# Nanobody design against a Lachnospiraceae DUF4258 protein

## The starting design

The starting design was a nanobody (VHH) of 120 residues, modelled against a DUF4258 domain-containing protein from Lachnospiraceae. All structures and binding outcomes here were computed, not measured.

Target sequence: MVNVTKHAYKRMKERCGYSKSTCQRMAEKAFAEGVSHADVSGRLDKYFYQLYCYDYSANNLRIYGEFVYVFSDHNLVTVMLLPNDLKNSVKKTMNIKRKVST

Starting nanobody: QVQLQESGGGLVQPGGSLRLSCAASGLTIRNNLVSWYRQAPGKERELVATTYDRSDYTQYADSVKGRFTISRDNAKNTVSLQMNSLKPEDTAVYYCNLAEFRSSTAIHYWGQGTQVTVSS

Predicted structure:
């Protein structure tokens, strides 16, 4: 179970209009099913490296839907909007990831 | 046990040069993201330079571009930072960082820092 911090809840509410219960469910889904650096190559790979360098306290980055979830262990610290030019790459990666899950 | 040990810091006059070195043990730097950060008194720690040999990824802070060069020697398991044309503003404690990518997570390892002082 992930812990959604007050800061992360504010960000999700501001950007998505999520209730507290929806924020918790989406954070759990992102943690379990989100795209991580292990799933990617190319431009998405470099994007992950930039995030880890910039926020060196983050140790678990997950892309789920159109958002990047920034975790420190099981704590959701914040969320960010996925840059538009990466959205198609993420959709392709998620489709491949789901097909391989057997 | 993973350890990073920085060396090469010291006092230097403006316009001078220093070469920092970071020796890693307990973990190879190969296929890991390696970086130099610095922290001046009263300021936040900031990224100076980073490199990742699997993706031809190298980045520098704007304030050091053209003056600093990060390099790695995978055989010696060391990372270096060549600092040329040093300025008083470069005065800081410099830290080596290694980010080990594990499956879907990353682990950051830090050195203890080396002082660089640029003063006339």
């Amino acid at each position: 179970m992930v812990n959604v911090t007050k800061h992360a809840y504010k960000r999700m509410k501001e950007r998505c209009g999520y209730s507290k219960s929806t924020c918790q469910r989406m954070a759990e889904k992102a943690f379990a099913e989100g795209v991580s650096h292990a799933d990617v190559s190319g431009r998405l790979d470099k994007y992950f490296y930039q995030l880890y360098c910039y926020d060196y306290s983050a140790n678990n980055l997950r892309i789920y839907g159109e958002f990047v979830y920034v975790f420190s262990d099981h704590n959701l610290v914040t969320v960010m909007l996925l840059p538009n030019d990466l959205k198609n790459s993420v959709k392709k990666t998620m489709n491949i990831k789901r097909k391989v899950s057997t | 046990q993973v350890q990073l040990q920085e060396s090469g810091g010291g006092l230097v006059q403006p316009g001078g040069s220093l070469r920092l070195s970071c020796a890693a043990s307990g973990l190879t730097i190969r296929n890991n993201l390696v970086s130099w950060y610095r922290q001046a008194p009263g300021k936040e720690r900031e990224l100076v330079a980073t490199t990742y040999d699997r993706s031809d990824y190298t980045q520098y802070a704007d304030s050091v571009k053209g003056r600093f060069t990060i390099s790695r020697d995978n055989a010696k398991n060391t990372v270096s930072l060549q600092m040329n044309s040093l300025k008083p503003e470069d005065t800081a404690v410099y830290y080596c960082n290694l980010a080990e990518f594990r499956s879907s997570t990353a682990i950051h390892y830090w050195g203890q820092g080396t002082q660089v002082t640029v003063s006339s």

Numbering runs sequentially along each chain and follows no antibody scheme.

The binder's CDR1 and CDR2 lay against a target helix carrying Y49, Q50 and C53. Its framework residues Y37, R45 and W110 gathered around Y56 in the following target loop. CDR3 reached target H37 and Y52 and the strand residues N59, N60 and R62.

## Y52->N + Y57->F

The Y52->N + Y57->F candidate, built from the starting design, was predicted to be the stronger binder. In CDR2, N52 kept the tyrosine's contact with target Y49. F57 extended its packing from target Y49 and Q50 to K46 and C53, and binder D56 also reached K46. A ring without its hydroxyl may have settled better on this helix, though neither change was tested alone. The pair became the baseline.

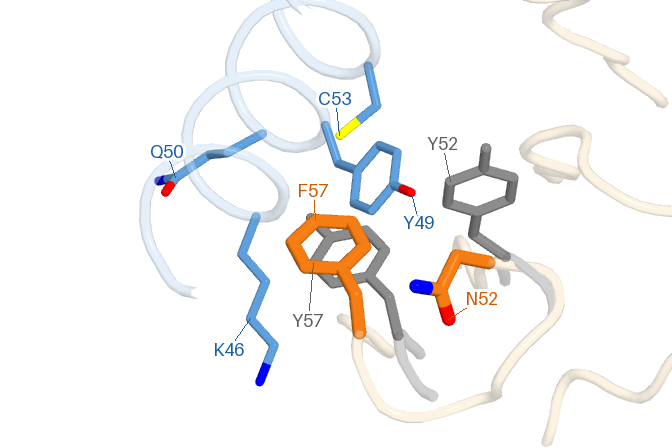
Binder Y52->N and Y57->F beside target K46, Y49, Q50 and C53, with old side chains gray, new ones orange and target residues blue. Dashes in these pictures mark polar contacts in a single prediction; only those that persist from model to model count as bonds in the text.

## L33->D + F57->R

With L33->D + F57->R in place, the binder was predicted to underperform the baseline by a wide margin. L33 in CDR1 had grazed target Y49 and C53, and F57 had covered the same helix. The candidate could not be placed reliably on the target, so its contacts are unknown. Putting charges against this largely nonpolar patch was a plausible cause.

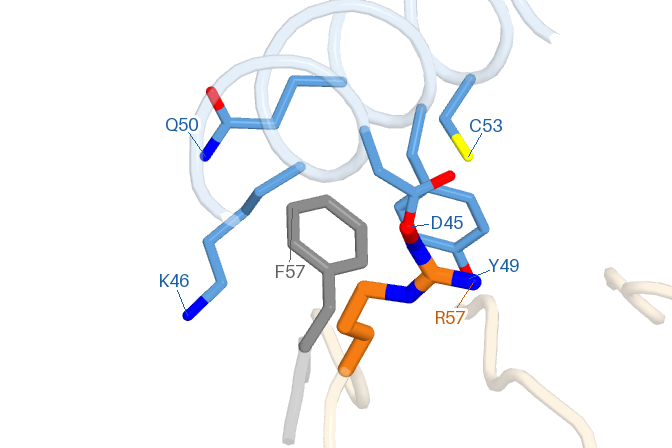
Binder F57->R with target D45, K46, Y49, Q50 and C53.

## H108->R

After H108->R, the binder was expected to bind the target about as before. The CDR3 histidine had hydrogen-bonded to the backbone of target Y52 and rested on Y56. Arginine added bonds to the backbone of target D55, Y56 and A58, but binder T105 lost its hold on target H37 and N60, perhaps offsetting the gain. The baseline was unchanged.

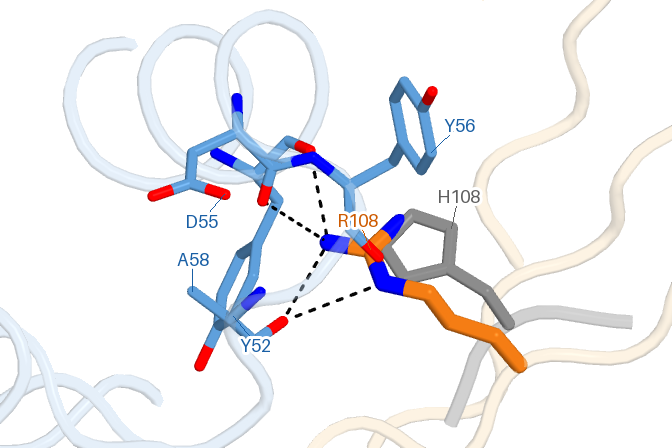
Binder H108->R with target Y52, D55, Y56 and A58.

## L33->A

For L33->A, the predicted effect on binding was unfavorable. Alanine packed on target Y49 but missed C53, which leucine had brushed. Binder D56 and S104 also let go of target K46 and R62. The larger side chain may have helped seat the loops despite its light contact, and it was retained.

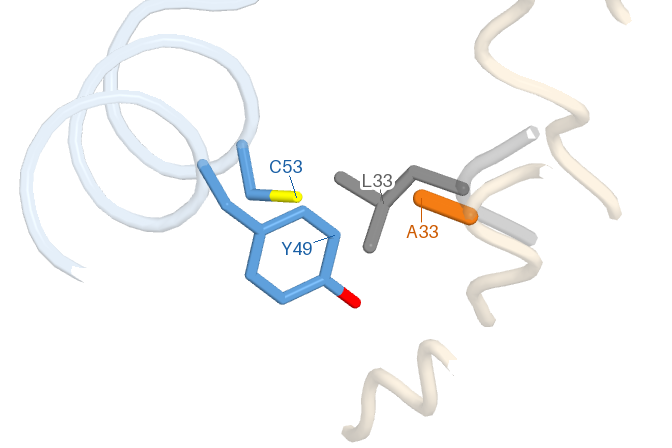
Binder L33->A with target Y49 and C53.

## A106->V

The A106->V candidate was modelled as a stronger binder than the baseline. Both residues at this CDR3 position packed on target Y52 and made a backbone-to-backbone hydrogen bond with N59. Binder S104 and T105 lost hydrogen bonds, so the contacts did not explain the gain. Valine may have filled the space better or favored an extended backbone beside the target strand. It joined the baseline.

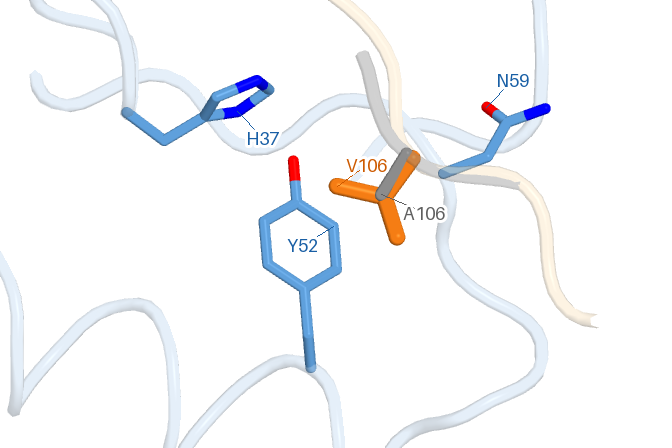
Binder A106->V with target H37, Y52 and N59.

## H108->V

Carrying H108->V, the binder fell far short of the baseline in prediction. Valine made no lasting contact, giving up histidine's bond to the target Y52 backbone and its packing on Y56. The site appeared to need a side chain that could reach the target backbone and donate a hydrogen bond.

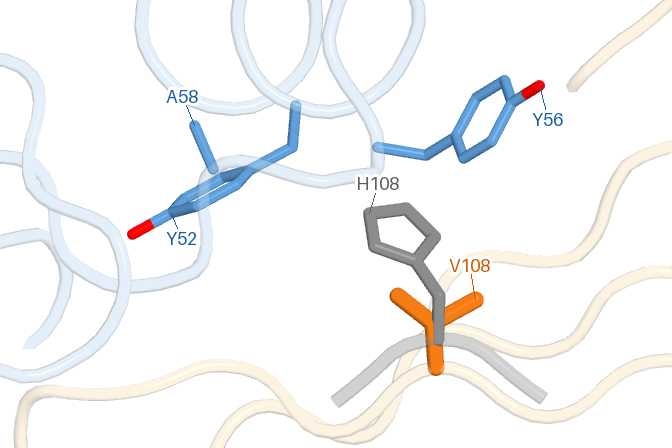
Binder H108->V with target Y52, Y56 and A58.

## S55->Y + H108->R

With S55->Y + H108->R, the binder was expected to bind the target more readily. S55 in CDR2 had made no stable contact. Tyrosine lay across target G42, D45, K46 and Y49, hydrogen-bonding to D45 and the G42 backbone. R108 again bonded to the backbone of target Y52, D55, Y56 and A58. Arginine alone had been neutral on an earlier baseline, which points toward the tyrosine without excluding a joint effect. Both were carried forward.

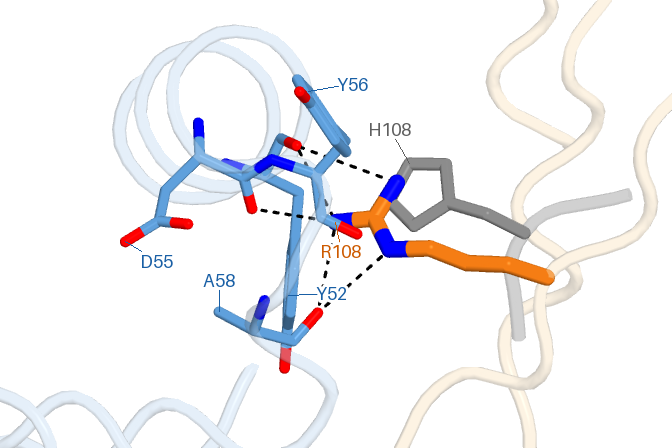
Binder H108->R with target Y52, D55, Y56 and A58.

## T58->I + I107->T

The computed verdict on T58->I + I107->T was neutral. Neither position 58 in CDR2 nor 107 in CDR3 held a steady contact before or after, which probably explains why polarity mattered little there. Neither change was kept.

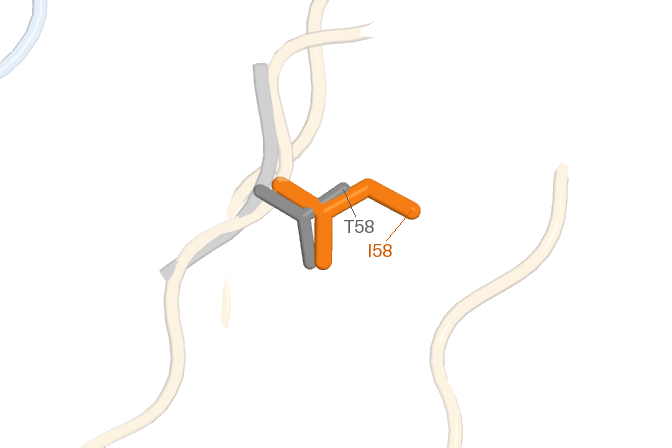
Binder T58->I, with no target residue near enough to draw.

## T58->I

Built from the same baseline, T58->I alone was predicted to be neither stronger nor weaker. Isoleucine stayed clear of the target, as threonine had. Binder L33 and Q59 slipped off target Y52 and Q50 at no evident cost, and the baseline stood.

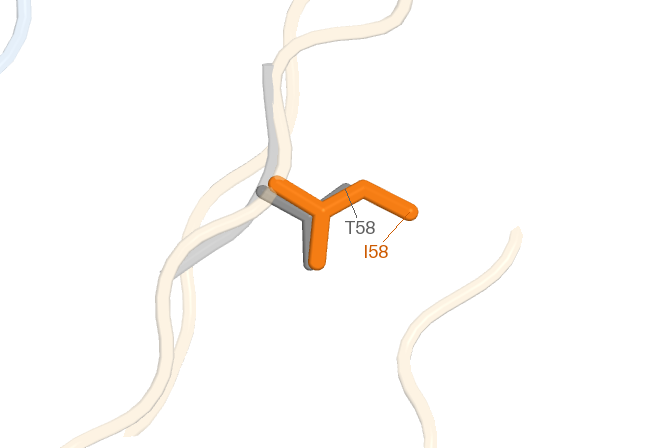
Binder T58->I, with no target residue within drawing range.

## R54->N + F101->N

With R54->N + F101->N, the binder was computed to perform far below the baseline. R54 in CDR2 had formed a salt bridge with target D45, whereas neutral asparagine made no stable contact. F101 in CDR3 had sat among target H37, Y49 and Y52, but N101 only skimmed H37 and Y49. Losing the charge pair, the aromatic packing or both could account for the drop.

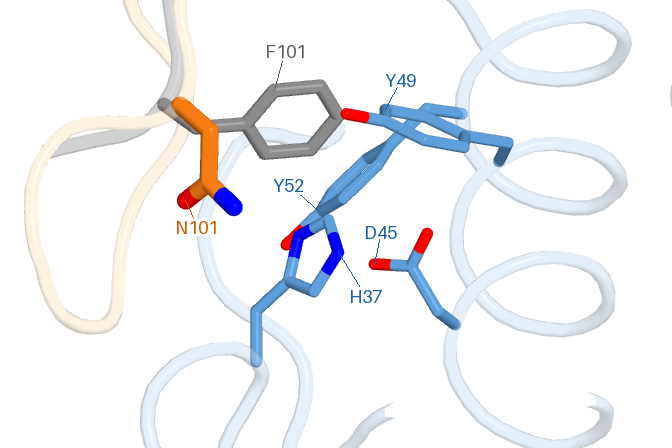
Binder F101->N with target H37, D45, Y49 and Y52.

## N52->Y + R108->H

After N52->Y + R108->H, the binder was expected to bind less readily. Both changes restored starting residues. Tyrosine still packed on target Y49 but lacked the hydrogen bond that N52 made to it in this baseline. H108 bonded only to the backbone of target Y56, where arginine had also reached Y52, D55 and A58. Either loss may have mattered, and N52 and R108 stayed.

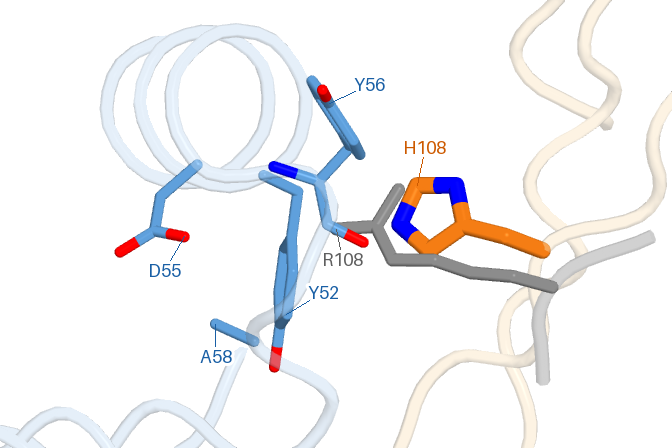
Binder R108->H with target Y52, D55, Y56 and A58.

## F101->Y + R108->F

The binding prediction for F101->Y + R108->F was strongly unfavorable. Y101 kept phenylalanine's contacts with target H37, Y49 and Y52. F108 packed on target Y56, A58 and N59, but its ring could make none of arginine's hydrogen bonds. That loss is the likelier cause, given the valine result at 108, although the added hydroxyl at 101 may also have hurt.

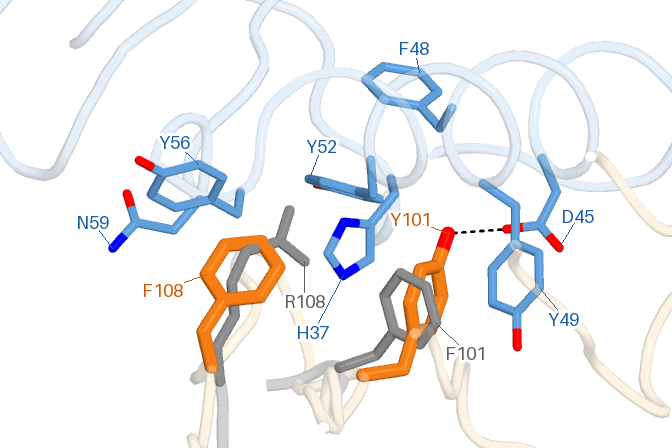
Binder F101->Y and R108->F with target H37, D45, F48, Y49, Y52, Y56 and N59.

## R54->N + T105->Q

The R54->N + T105->Q candidate was predicted to be weaker than the baseline. The salt bridge to target D45 disappeared again. In CDR3, Q105 kept threonine's packing on target N60 but lost the backbone hydrogen bond to H37. The decline was smaller than when R54->N came with F101->N, hinting that F101 mattered in its own right.

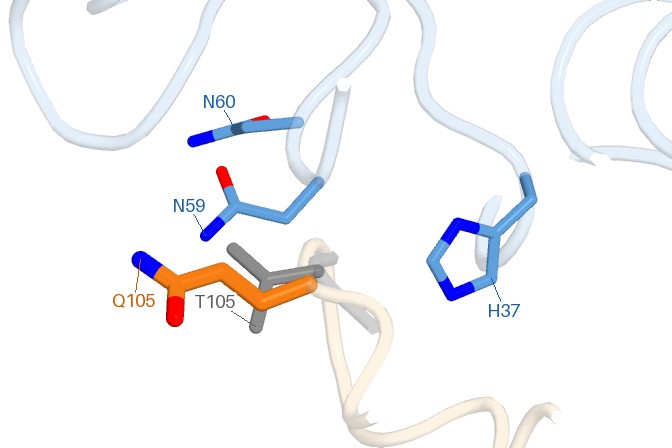
Binder T105->Q with target H37, N59 and N60.

## Y55->D + V106->A

With Y55->D + V106->A in place, the modelled binder badly underperformed the baseline. Aspartate lost all of tyrosine's contacts with target G42, D45, K46 and Y49, and its charge may have been unwelcome near D45. A106 kept valine's contacts with target Y52 and N59, but this change undid an earlier predicted gain, so both probably contributed.

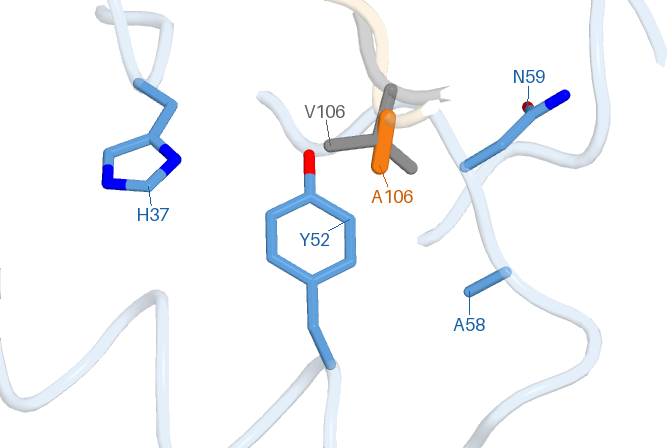
Binder V106->A with target H37, Y52, A58 and N59.

## L33->V + V106->A

Given L33->V + V106->A, the binder was expected to bind much less readily. In this baseline L33 packed on target Y49, Y52 and C53, and the shorter valine missed Y52. A106 kept its backbone bond to target N59 but no longer packed against that residue. Shrinking side chains on both sides of target Y52 may have loosened the fit, consistent with the earlier single changes at these positions.

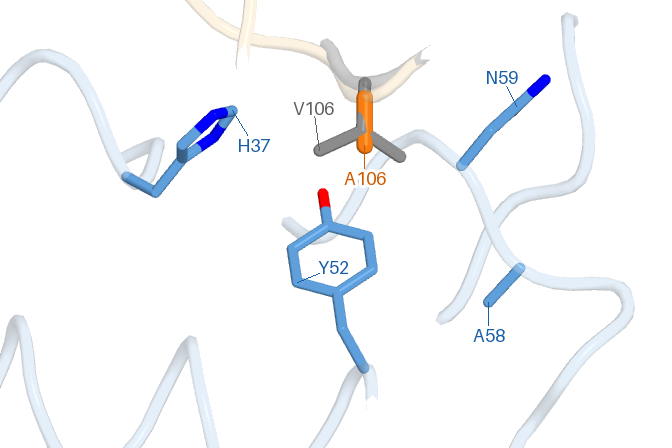
Binder V106->A with target H37, Y52, A58 and N59.

## T50->L + T105->V

For T50->L + T105->V, the predicted effect was neutral. L50 in CDR2 packed on target C53 as threonine had. V105, close to threonine in shape, preserved the backbone bond to target H37 and the packing on N60. Neither hydroxyl seemed necessary, and the baseline was unchanged.

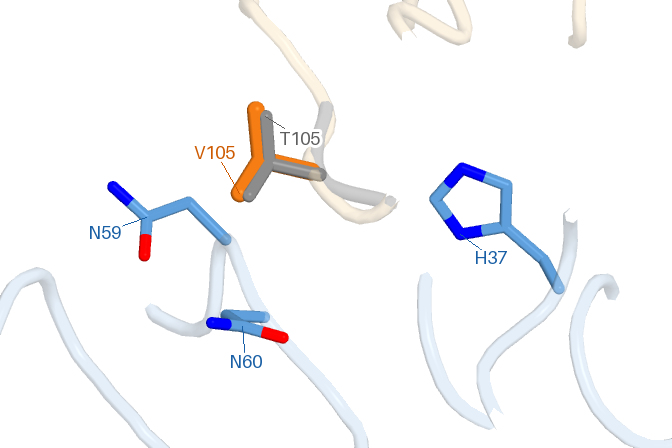
Binder T105->V with target H37, N59 and N60.

## S103->Y + R108->V

The S103->Y + R108->V candidate was computed to be a far weaker binder than the baseline. In CDR3, Y103 kept serine's backbone bond to target H37 and added packing on A38. V108 lost arginine's hydrogen bonds and only grazed target Y56. Valine there had already fared very poorly alone, so it probably dominated, leaving the value of Y103 unknown.

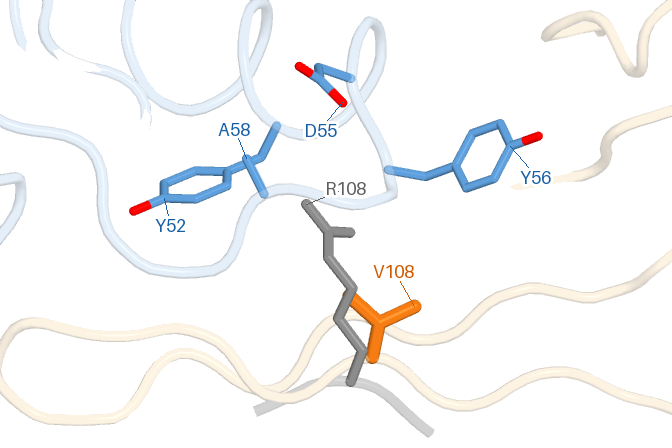
Binder R108->V with target Y52, D55, Y56 and A58.

## The final design

The best design combined Y52->N + S55->Y + Y57->F + A106->V + H108->R. It was predicted to bind far better than the start, with a confidently modelled interface.

Final nanobody: QVQLQESGGGLVQPGGSLRLSCAASGLTIRNNLVSWYRQAPGKERELVATTNDRYDFTQYADSVKGRFTISRDNAKNTVSLQMNSLKPEDTAVYYCNLAEFRSSTVIRYWGQGTQVTVSS

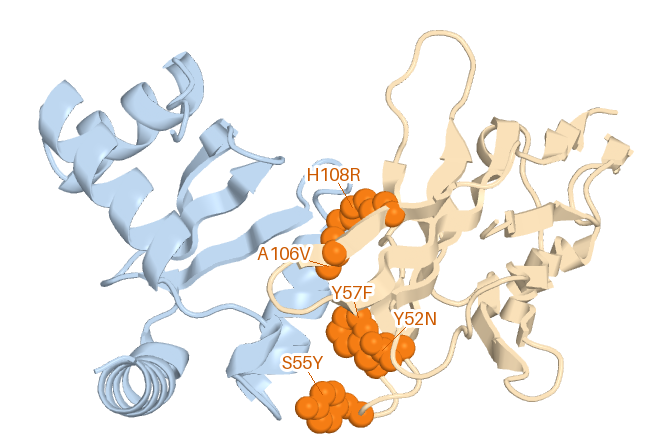
The final complex, with the target pale blue, the binder pale orange and side chains that differ from the start as orange spheres.

## What this target wants

The predictions favored nonpolar cover for the target's helical face around Y49, Y52 and C53, supplied by leucine at binder position 33 and phenylalanine at 57 and 101. Toward target D45, they favored a tyrosine at 55 that both packed and hydrogen-bonded, a positive charge at 54, and a small polar N52 against target Y49. Much of this evidence came from paired changes.

In CDR3, valine was preferred to alanine at 106, beside target Y52 and N59. Position 108 called for a hydrogen-bond donor to the target backbone around Y52 to A58, with arginine in the best design and histidine workable. Framework residues Y37, R45 and W110 enclosed target Y56 but were never varied.

Positions 50, 58, 105 and 107 tolerated some substitutions without gain. The predictions argued against nonpolar side chains at 108 and smaller ones at 33 and 106. They also disfavored candidates that removed R54, Y55 or the ring at 101, or that put charges at 33 and 57.